User: The target is the ribonuclease VapC from Nitrosomonas, possibly just one domain of it, and the binder is a nanobody.

Target sequence: MTQYLLDTCILIDYFRGNKQAAQFLENLEEPPFLSALTVAELYAGVRNGKERTLLDNLVRLFPVIPLNDEMAVKGGLYRRQYGKSHGVGIVDTLLAATAEQKNLILATCNVKHFPMIENVHCPY

Starting nanobody: QVQLQESGGGLVQAGGSLRLSCVASGRSLDRYVMVWFRQAPGKERKFVAAILAKFTSYAESVKGRFTISRDNAKNTVHLQMNSLKPEDTAVYYCHSQRIFGVEDYWGKGTQVTVSS

This is the structural model for those sequences.
């Protein structure tokens, strides 16, 4: 069974009506994982209490992977190695470390931000 | 333009079962998060269960006893409630939502009463 870790962009695209994101998520056989970092990014974009409630209901549907010490170390070292590469920030490297530790395929719109791992998928 | 109508509530003895239905009219809900909430008298509305596509989530207090399901052909969401307890007594509301949009809809609710 293919198991995915979702980057924030996929979920945002889905809820903004992107048909390709919808097709990708709706065809999955198992619920994809979210990083706690993705959850934080989603909540950072909330503008009012109604959006907060809707996001709460959404996030409950997906298993969330917490950040642990091993992920933090590896993400930091990836940031050091790739940090001056254009477009690679600490959130990207922590997400990569998470996908790698959990043996998940990272689904993202920004494949170029993830040179440090090979199991990356751009679904559209 | 979406109207949600709940049905299946009623009076049941503790340990019993009920099946709630929520029928949507107006638009297909295949890309909506469908949620059941409940509200006991004098209490705030509380999350019970949610479904989006194949994905489901449950409040801890109902996990293992309640099952949410969706029949897209009939534009209907169900809540199968087993091993009912008096603390499950509440008005149950069906809710549909589209995240990052403005559309959300509520049903009028159906009463569930669980006697000892």
């Amino acid at each position: 069974m293919t198991q995915y870790l979702l980057d924030t962009c996929i979920l945002i695209d889905y809820f903004r009506g992107n048909k390709q994101a919808a097709q990708f998520l709706e065809n999955l056989e198992e619920p994809p994982f979210l990083s706690a970092l993705t959850v934080a990014e989603l909540y950072a974009g909330v503008r009012n209490g109604k959006e907060r409630t809707l996001l709460d209901n959404l996030v409950r549907l997906f298993p969330v992977i917490p950040l642990n010490d091993e992920m933090a170390v590896k993400g930091g070292l990836y940031r050091r190695q790739y940090g001056k590469s254009h477009g690679v920030g600490i959130v990207d490297t922590l997400l990569a470390a998470t996908a790698e530790q959990k043996n998940l395929i990272l689904a993202t719109c920004n494949v170029k931000h993830f040179p440090m791992i090979e199991n990356v998928h751009c679904p559209y | 333009q979406v109207q949600l109508q709940e049905s299946g509530g009623g009076l049941v003895q503790a340990g019993g079962s009920l099946r709630l239905s929520c029928v949507a009219s107006g638009r297909s809900l295949d890309r909506y998060v469908m949620v059941w909430f409940r509200q006991a008298p004098g209490k705030e509305r509380k999350f019970v269960a949610a479904i989006l596509a194949k994905f489901t989530s449950y409040a801890e207090s109902v996990k293992g006893r309640f099952t949410i399901s969706r029949d897209n052909a009939k534009n209907t969401v169900h809540l199968q409630m087993n091993s009912l307890k008096p603390e499950d007594t509440a008005v149950y509301y069906c809710h549909s939502q589209r995240i990052f949009g403005v559309e959300d809809y509520w049903g009028k609710g159906t009463q569930v009463t669980v006697s000892s």

What is the site like?

Advisor: It spans helices and adjoining loops, with hydrophobic target residues such as Tyr14, Phe15, Leu58 and Leu61 among charged ones such as Glu26, Lys50 and Arg60. Numbering is sequential along each chain, not by an antibody scheme. All structures and binding effects here are computed, not measured, and may be mistaken.

User: Binder His95, in CDR3, grazes target Leu54 and Asn57. What does p.His95Glu do?

Advisor: It is predicted to be harmful, and the complex cannot be modelled reliably. With so little contact to lose, His95 may matter by supporting the base of CDR3.

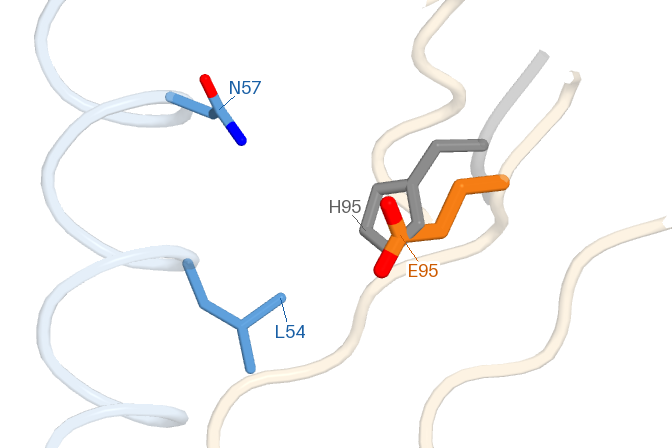
The p.His95Glu edit near target Leu54 and Asn57, with the old side chain gray, the new one orange and target residues blue. Each close-up shows one of several predicted models, with close polar atoms joined by dashes; the description keeps to bonds found in a majority of the models.

User: And p.Asp30Ser in CDR1, where the aspartate only brushes target Glu26?

Advisor: That is predicted to be harmless, though no gain, so it is not kept. Serine has only faint contact with target Tyr14 and Glu26, suggesting a peripheral position.

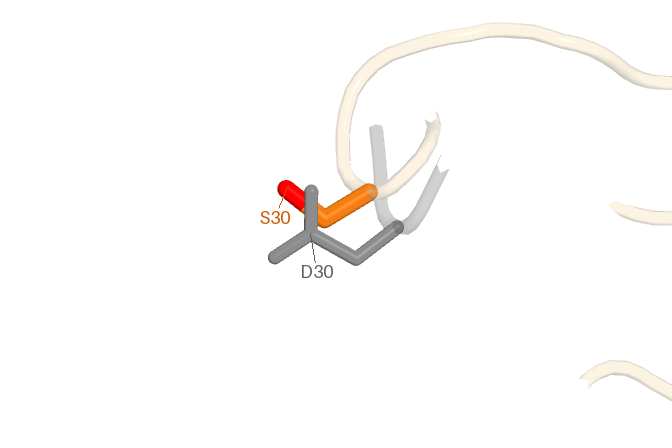
The p.Asp30Ser edit, with no target residue close enough to draw.

User: Binder Leu52, in CDR2, rests against target Tyr14 and Leu61. What about p.Leu52Ile?

Advisor: It is expected to reduce affinity, and no dependable binding arrangement emerges. Isoleucine is equally hydrophobic but branches nearer the backbone, which may fit this spot poorly.

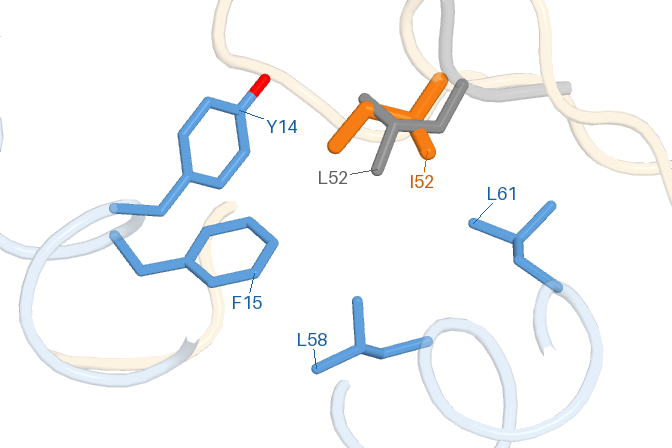
The p.Leu52Ile edit with target Tyr14, Phe15, Leu58 and Leu61.

User: What about p.Val33Ile in CDR1? The valine touches target Leu61.

Advisor: This edit is predicted to boost binding, and the variant becomes the parent sequence. Isoleucine reaches target Asn57 and Leu58 as well as Leu61. Nearby contacts shift both ways, but the extra carbon probably fills hydrophobic space along that helix.

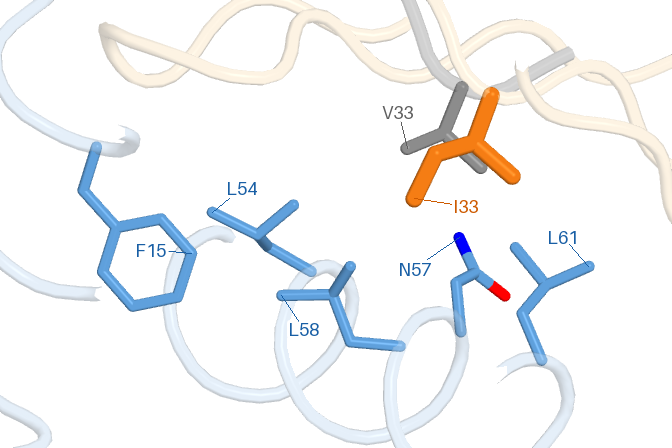
The p.Val33Ile edit with target Phe15, Leu54, Asn57, Leu58 and Leu61.

User: Binder Ile99, in CDR3, now lies against target Tyr14 and Phe15. How does p.Ile99Pro fare?

Advisor: It is predicted to be helpful and joins the parent sequence. Proline sits against target Phe15 and Leu58, while binder Arg31 and Leu52 take up contact with Tyr14. Its compact ring may hold the loop in a suitable shape while still offering a nonpolar surface.

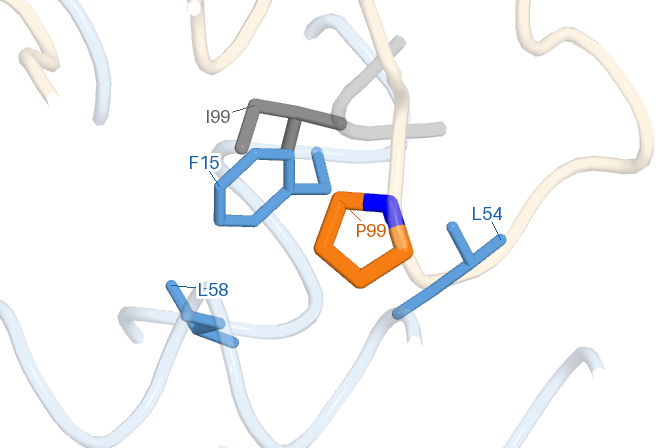
The p.Ile99Pro edit with target Phe15, Leu54 and Leu58, the old binder overlaid on the new pose.

User: Binder Lys54, in CDR2, forms a salt bridge with target Glu29. What follows from p.Lys54Met?

Advisor: It is predicted to diminish binding sharply. Methionine merely skims target Glu26 and Leu28, the salt bridge goes, and binder Gln97 loses its hydrogen bond to target Asn57. A greasy side chain may suit this acidic edge poorly and unsettle the wider interface.

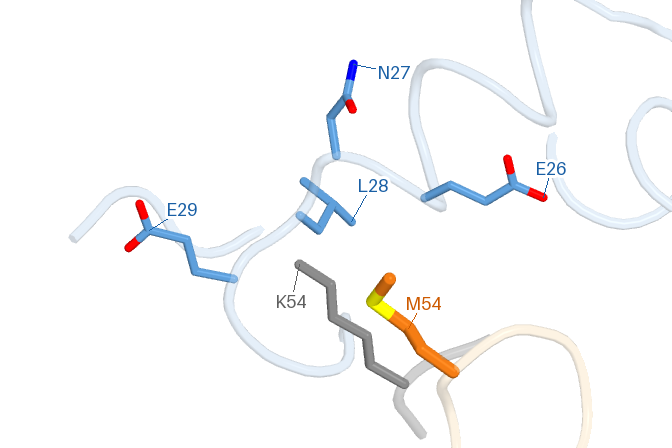
The p.Lys54Met edit with target Glu26, Asn27, Leu28 and Glu29.

User: And p.Arg98Lys in CDR3, where arginine has slight contact with target Phe15 and Leu54?

Advisor: This variant is expected to enhance affinity and becomes the parent sequence. Lysine keeps the positive charge and hydrogen-bonds to the backbone of target Phe15, an anchor that plausibly explains the gain.

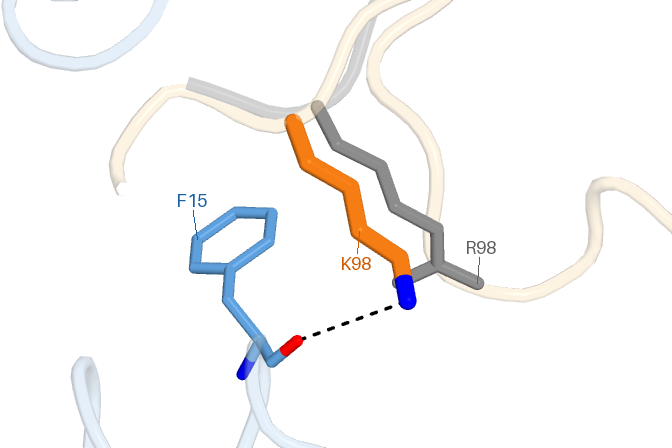
The p.Arg98Lys edit beside target Phe15.

User: Binder Phe55, in CDR2, covers target Leu28, Glu30, Pro31, Pro32 and Phe62. What does p.Phe55Trp do?

Advisor: It is predicted to be very harmful. Tryptophan gains target Leu25 but gives up Leu28 and Glu30, and binder Ile33, Gln97 and Phe100 lose contacts too. With these neighbours, the larger ring may fit only by shifting the binder.

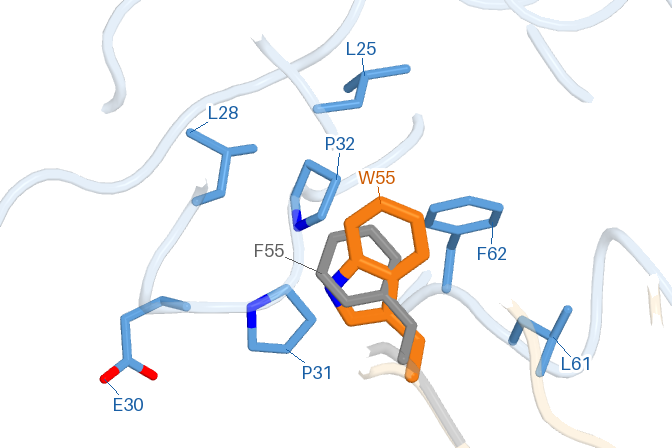
The p.Phe55Trp edit with target Leu25, Leu28, Glu30, Pro31, Pro32, Leu61 and Phe62.

User: What about p.His95Pro, at the histidine that grazes target Leu54 and Asn57?

Advisor: It is expected to reduce affinity greatly. Proline makes no lasting target contact, and binder Gln97 loses its hydrogen bond to the backbone of target Leu54. As with glutamate, the base of CDR3 may be disturbed.

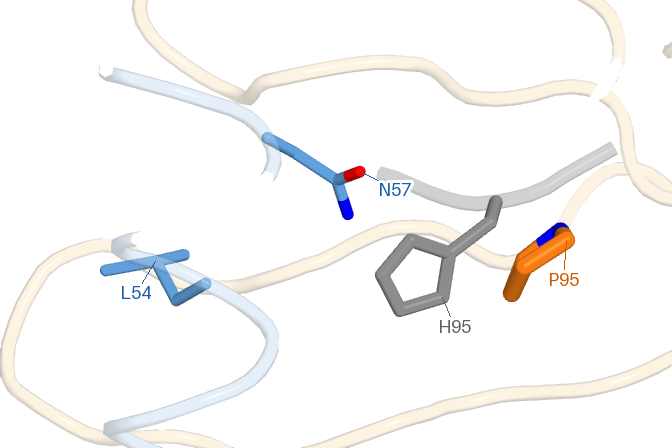
The p.His95Pro edit near target Leu54 and Asn57.

User: Binder Gln97 touches target Leu54 and Asn57, hydrogen-bonding to the former's backbone and to the latter. How about p.Gln97Asp?

Advisor: The edit is predicted to diminish binding. Aspartate still touches target Leu54 and bonds to Asn57, but the backbone bond is gone. It is shorter and lacks glutamine's amide donor, so it probably cannot bridge the same partners.

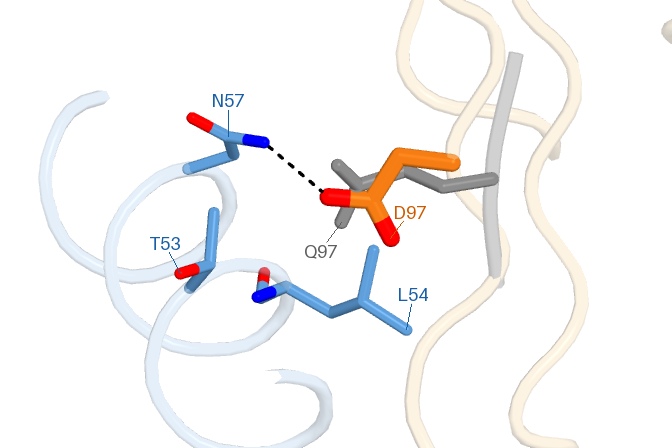
The p.Gln97Asp edit with target Thr53, Leu54 and Asn57.

User: Consider p.Leu52Val/p.Phe55Arg/p.Gln97Val/p.Pro99Trp. Leu52 touches target Tyr14, Phe15 and Leu61; Phe55 covers the patch around target Pro31; Gln97 bonds to target Leu54 and Asn57; and Pro99 meets target Phe15, Leu54 and Leu58.

Advisor: Together they are predicted to be severely harmful, and the complex has no trustworthy model. Hydrophobic fit and hydrogen bonding are probably both disrupted, but no single edit can be blamed.

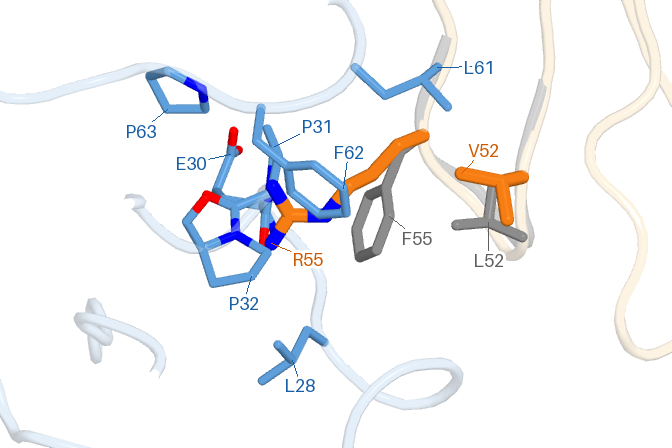
The p.Phe55Arg and p.Leu52Val edits, overlaid on the earlier design's pose, with target Leu28, Glu30, Pro31, Pro32, Leu61, Phe62 and Pro63.

User: What about p.Pro99Thr alone, replacing the ring that meets target Phe15, Leu54 and Leu58?

Advisor: It is expected to reduce affinity. Threonine keeps target Phe15 and Leu58 but not Leu54, and binder Phe100 loses target Leu58. It likely frees the loop while placing a hydroxyl in greasy surroundings.

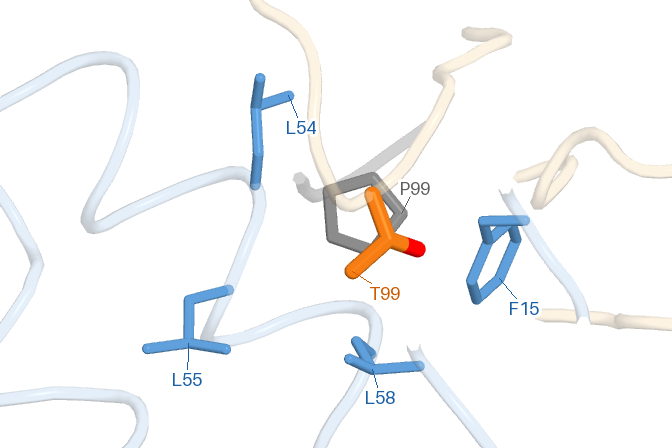
The p.Pro99Thr edit with target Phe15, Leu54, Leu55 and Leu58.

User: And p.Pro99Met, against those same target residues?

Advisor: That is predicted to diminish binding substantially. Methionine keeps proline's partners and adds target Leu42, yet binder Phe100 loses target Leu11. More contact here is no guarantee of gain; proline's compactness and rigidity seem to matter more.

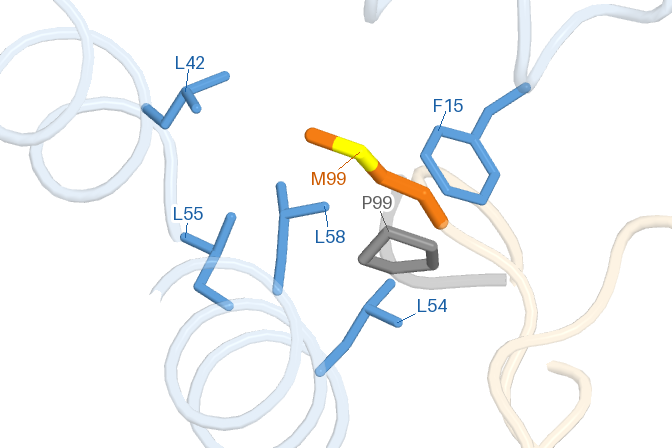
The p.Pro99Met edit with target Phe15, Leu42, Leu54, Leu55 and Leu58.

User: Take p.Arg31Leu/p.Val35Asn/p.Phe55Leu/p.Ser57Trp. Arg31 touches target Tyr14 and Ala22 and bonds to the Gly17 backbone, Val35 meets target Asn57, and Phe55 covers the Pro31 patch. Ser57 touches target Arg60 and Leu61 and bonds to the Arg60 backbone.

Advisor: The combination is predicted to be very harmful. Binder Leu31 touches only target Gly17, binder Asn35 just skims target Arg60, and binder Leu55 misses target Pro32 and Phe62. Binder Trp57 lies against target Pro31 and Leu61, bonding to the Leu61 backbone instead. Thinner packing may be responsible, though the edits cannot be separated.

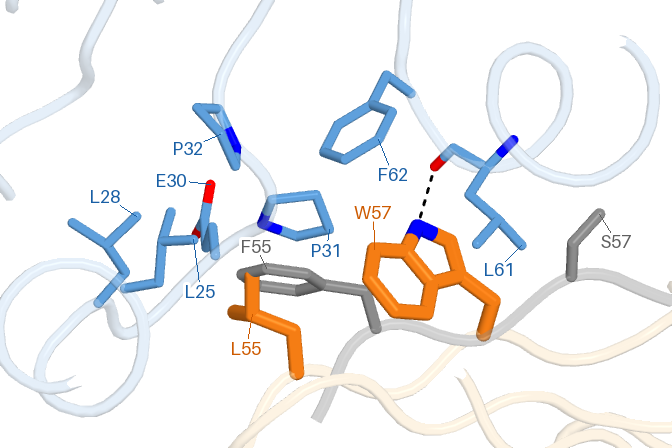
The p.Phe55Leu and p.Ser57Trp edits with target Leu25, Leu28, Glu30, Pro31, Pro32, Leu61 and Phe62.

User: What about p.Ala53Ile/p.Phe55Trp/p.Lys98Arg/p.Gly101Val? Ala53 touches target Glu26, Phe55 covers the Pro31 patch, Lys98 bonds to the backbone of target Phe15, and Gly101 grazes target Leu54.

Advisor: This set is predicted to boost binding and becomes the parent sequence. Binder Ile53 reaches target Tyr14, Leu25 and Glu26, and Trp55 adds target Leu25 while keeping phenylalanine's partners. Binder Arg98 retains the backbone bond and leans on target Phe15, and Val101 meets target Arg16. Tryptophan alone is predicted to be harmful, so its fit apparently depends on context, perhaps on sharing target Leu25 with Ile53. No single edit can take the credit.

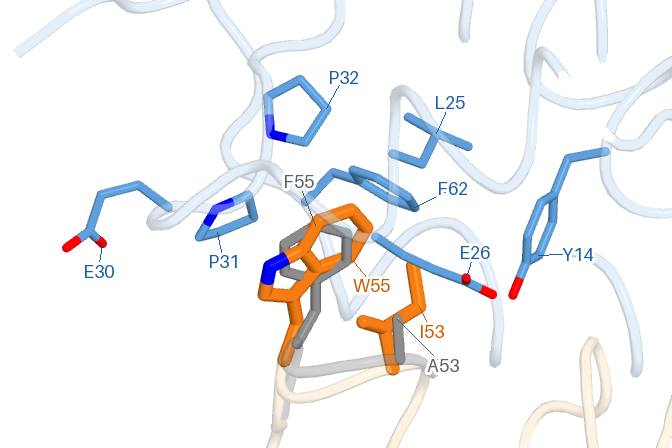
The p.Phe55Trp and p.Ala53Ile edits with target Tyr14, Leu25, Glu26, Glu30, Pro31, Pro32 and Phe62.

User: Binder Lys54 now simply rests against target Glu29. What does p.Lys54Gly do?

Advisor: It is predicted to be harmless but brings no benefit, so lysine stays. Glycine makes no stable target contact. Lysine thus seems dispensable in this parent sequence, and methionine's penalty may reflect its own side chain or the earlier context.

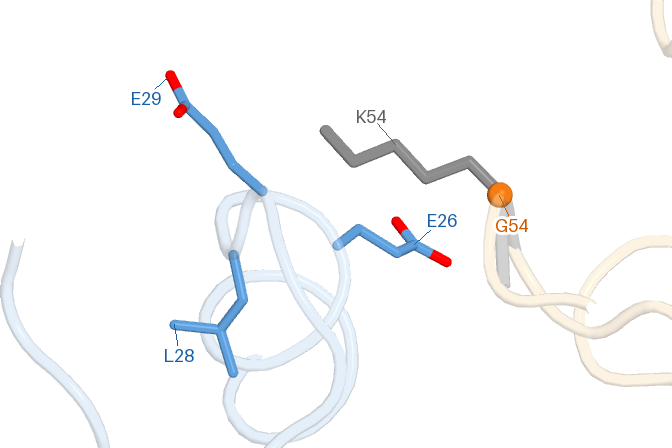
The p.Lys54Gly edit with target Glu26, Leu28 and Glu29.

User: And p.Ile51Phe in CDR2, where isoleucine brushes target Leu61?

Advisor: Affinity is expected to stay about the same, and the edit is not kept. Phenylalanine is just as marginal against target Leu61, so this side chain probably points mostly away from the interface.

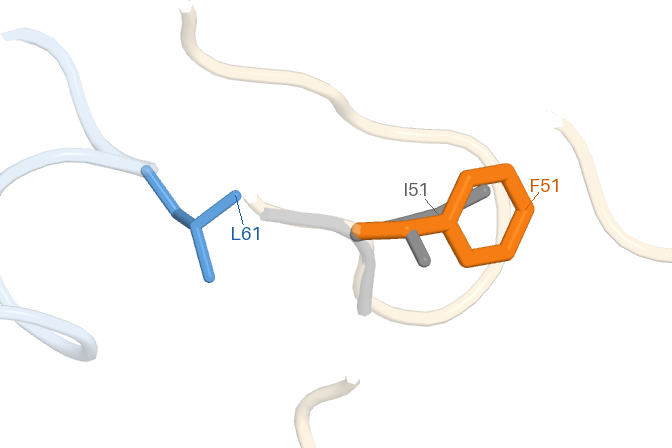
The p.Ile51Phe edit beside target Leu61.

User: Consider p.Ile33Thr/p.Ala50Tyr/p.Ser57Trp/p.Val101Phe. Ile33 contacts target Phe15, Leu58 and Leu61, and Ala50 grazes target Leu61. Ser57 touches target Arg60 and Leu61, with its Arg60 backbone bond, and Val101 meets target Arg16.

Advisor: This variant is expected to reduce affinity markedly. Binder Thr33 only skims isoleucine's partners, and Trp57 lacks serine's backbone bond. Binder Tyr50 bonds to target Asn57 and touches Arg60 and Leu61, while Phe101 adds target Phe15. Binder Gln97 also loses its bond to the backbone of target Leu54. The new bulk seems not to offset these losses, though individual effects are unresolved.

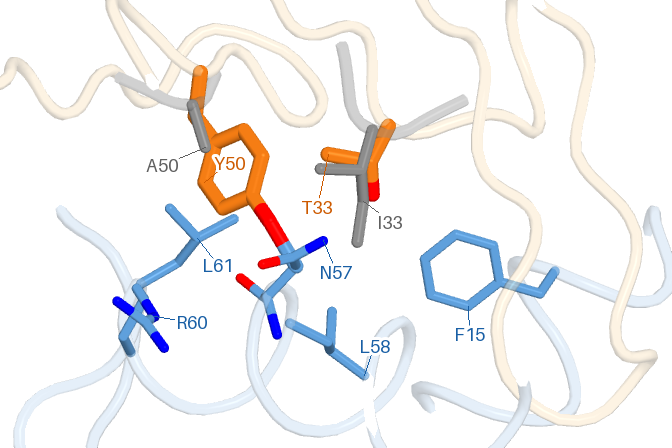
The p.Ile33Thr and p.Ala50Tyr edits with target Phe15, Asn57, Leu58, Arg60 and Leu61.

User: Which design comes out best overall?

Advisor: The one carrying p.Val33Ile/p.Ala53Ile/p.Phe55Trp/p.Ile99Pro/p.Gly101Val, with position 98 back to arginine. It is predicted to bind far better than the start, and its interface is modelled with confidence.

Final sequence: QVQLQESGGGLVQAGGSLRLSCVASGRSLDRYIMVWFRQAPGKERKFVAAILIKWTSYAESVKGRFTISRDNAKNTVHLQMNSLKPEDTAVYYCHSQRPFVVEDYWGKGTQVTVSS

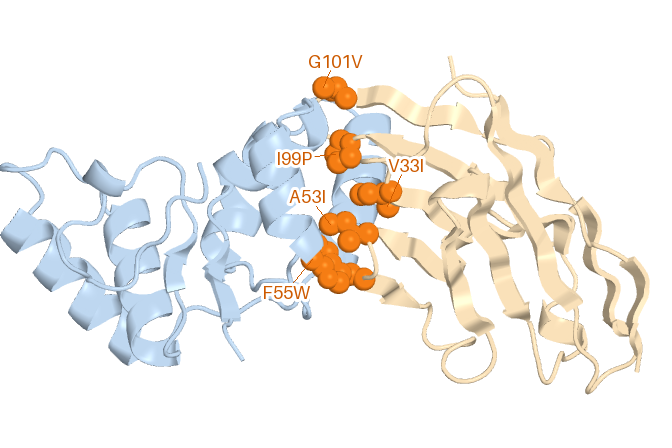
The whole final complex, with the target pale blue, the binder pale orange and side chains that differ from the start as orange spheres.

User: So what does this target want from a binder?

Advisor: The predictions favor closely fitted hydrophobic side chains over target Tyr14, Phe15, Leu58 and Leu61: binder Ile33, Leu52 and a rigid Pro99, with Phe100 reaching target Leu11, Ile12 and Leu42. The patch around target Pro31 suits an aromatic at binder position 55, with tryptophan favored only alongside Ile53, Arg98 and Val101.

Polar anchors complete the modelled interface. Binder Gln97 bonds to target Leu54 and Asn57, Ser57 and a basic residue at 98 bond to the target backbone, and Asp104 pairs with target Lys50.

The predictions argue against replacing binder His95 with glutamate or proline, and against isoleucine at 52, methionine at 54, aspartate at 97, and threonine or methionine at 99. Binder positions 30 and 51 tolerate the edits tried but show no gain.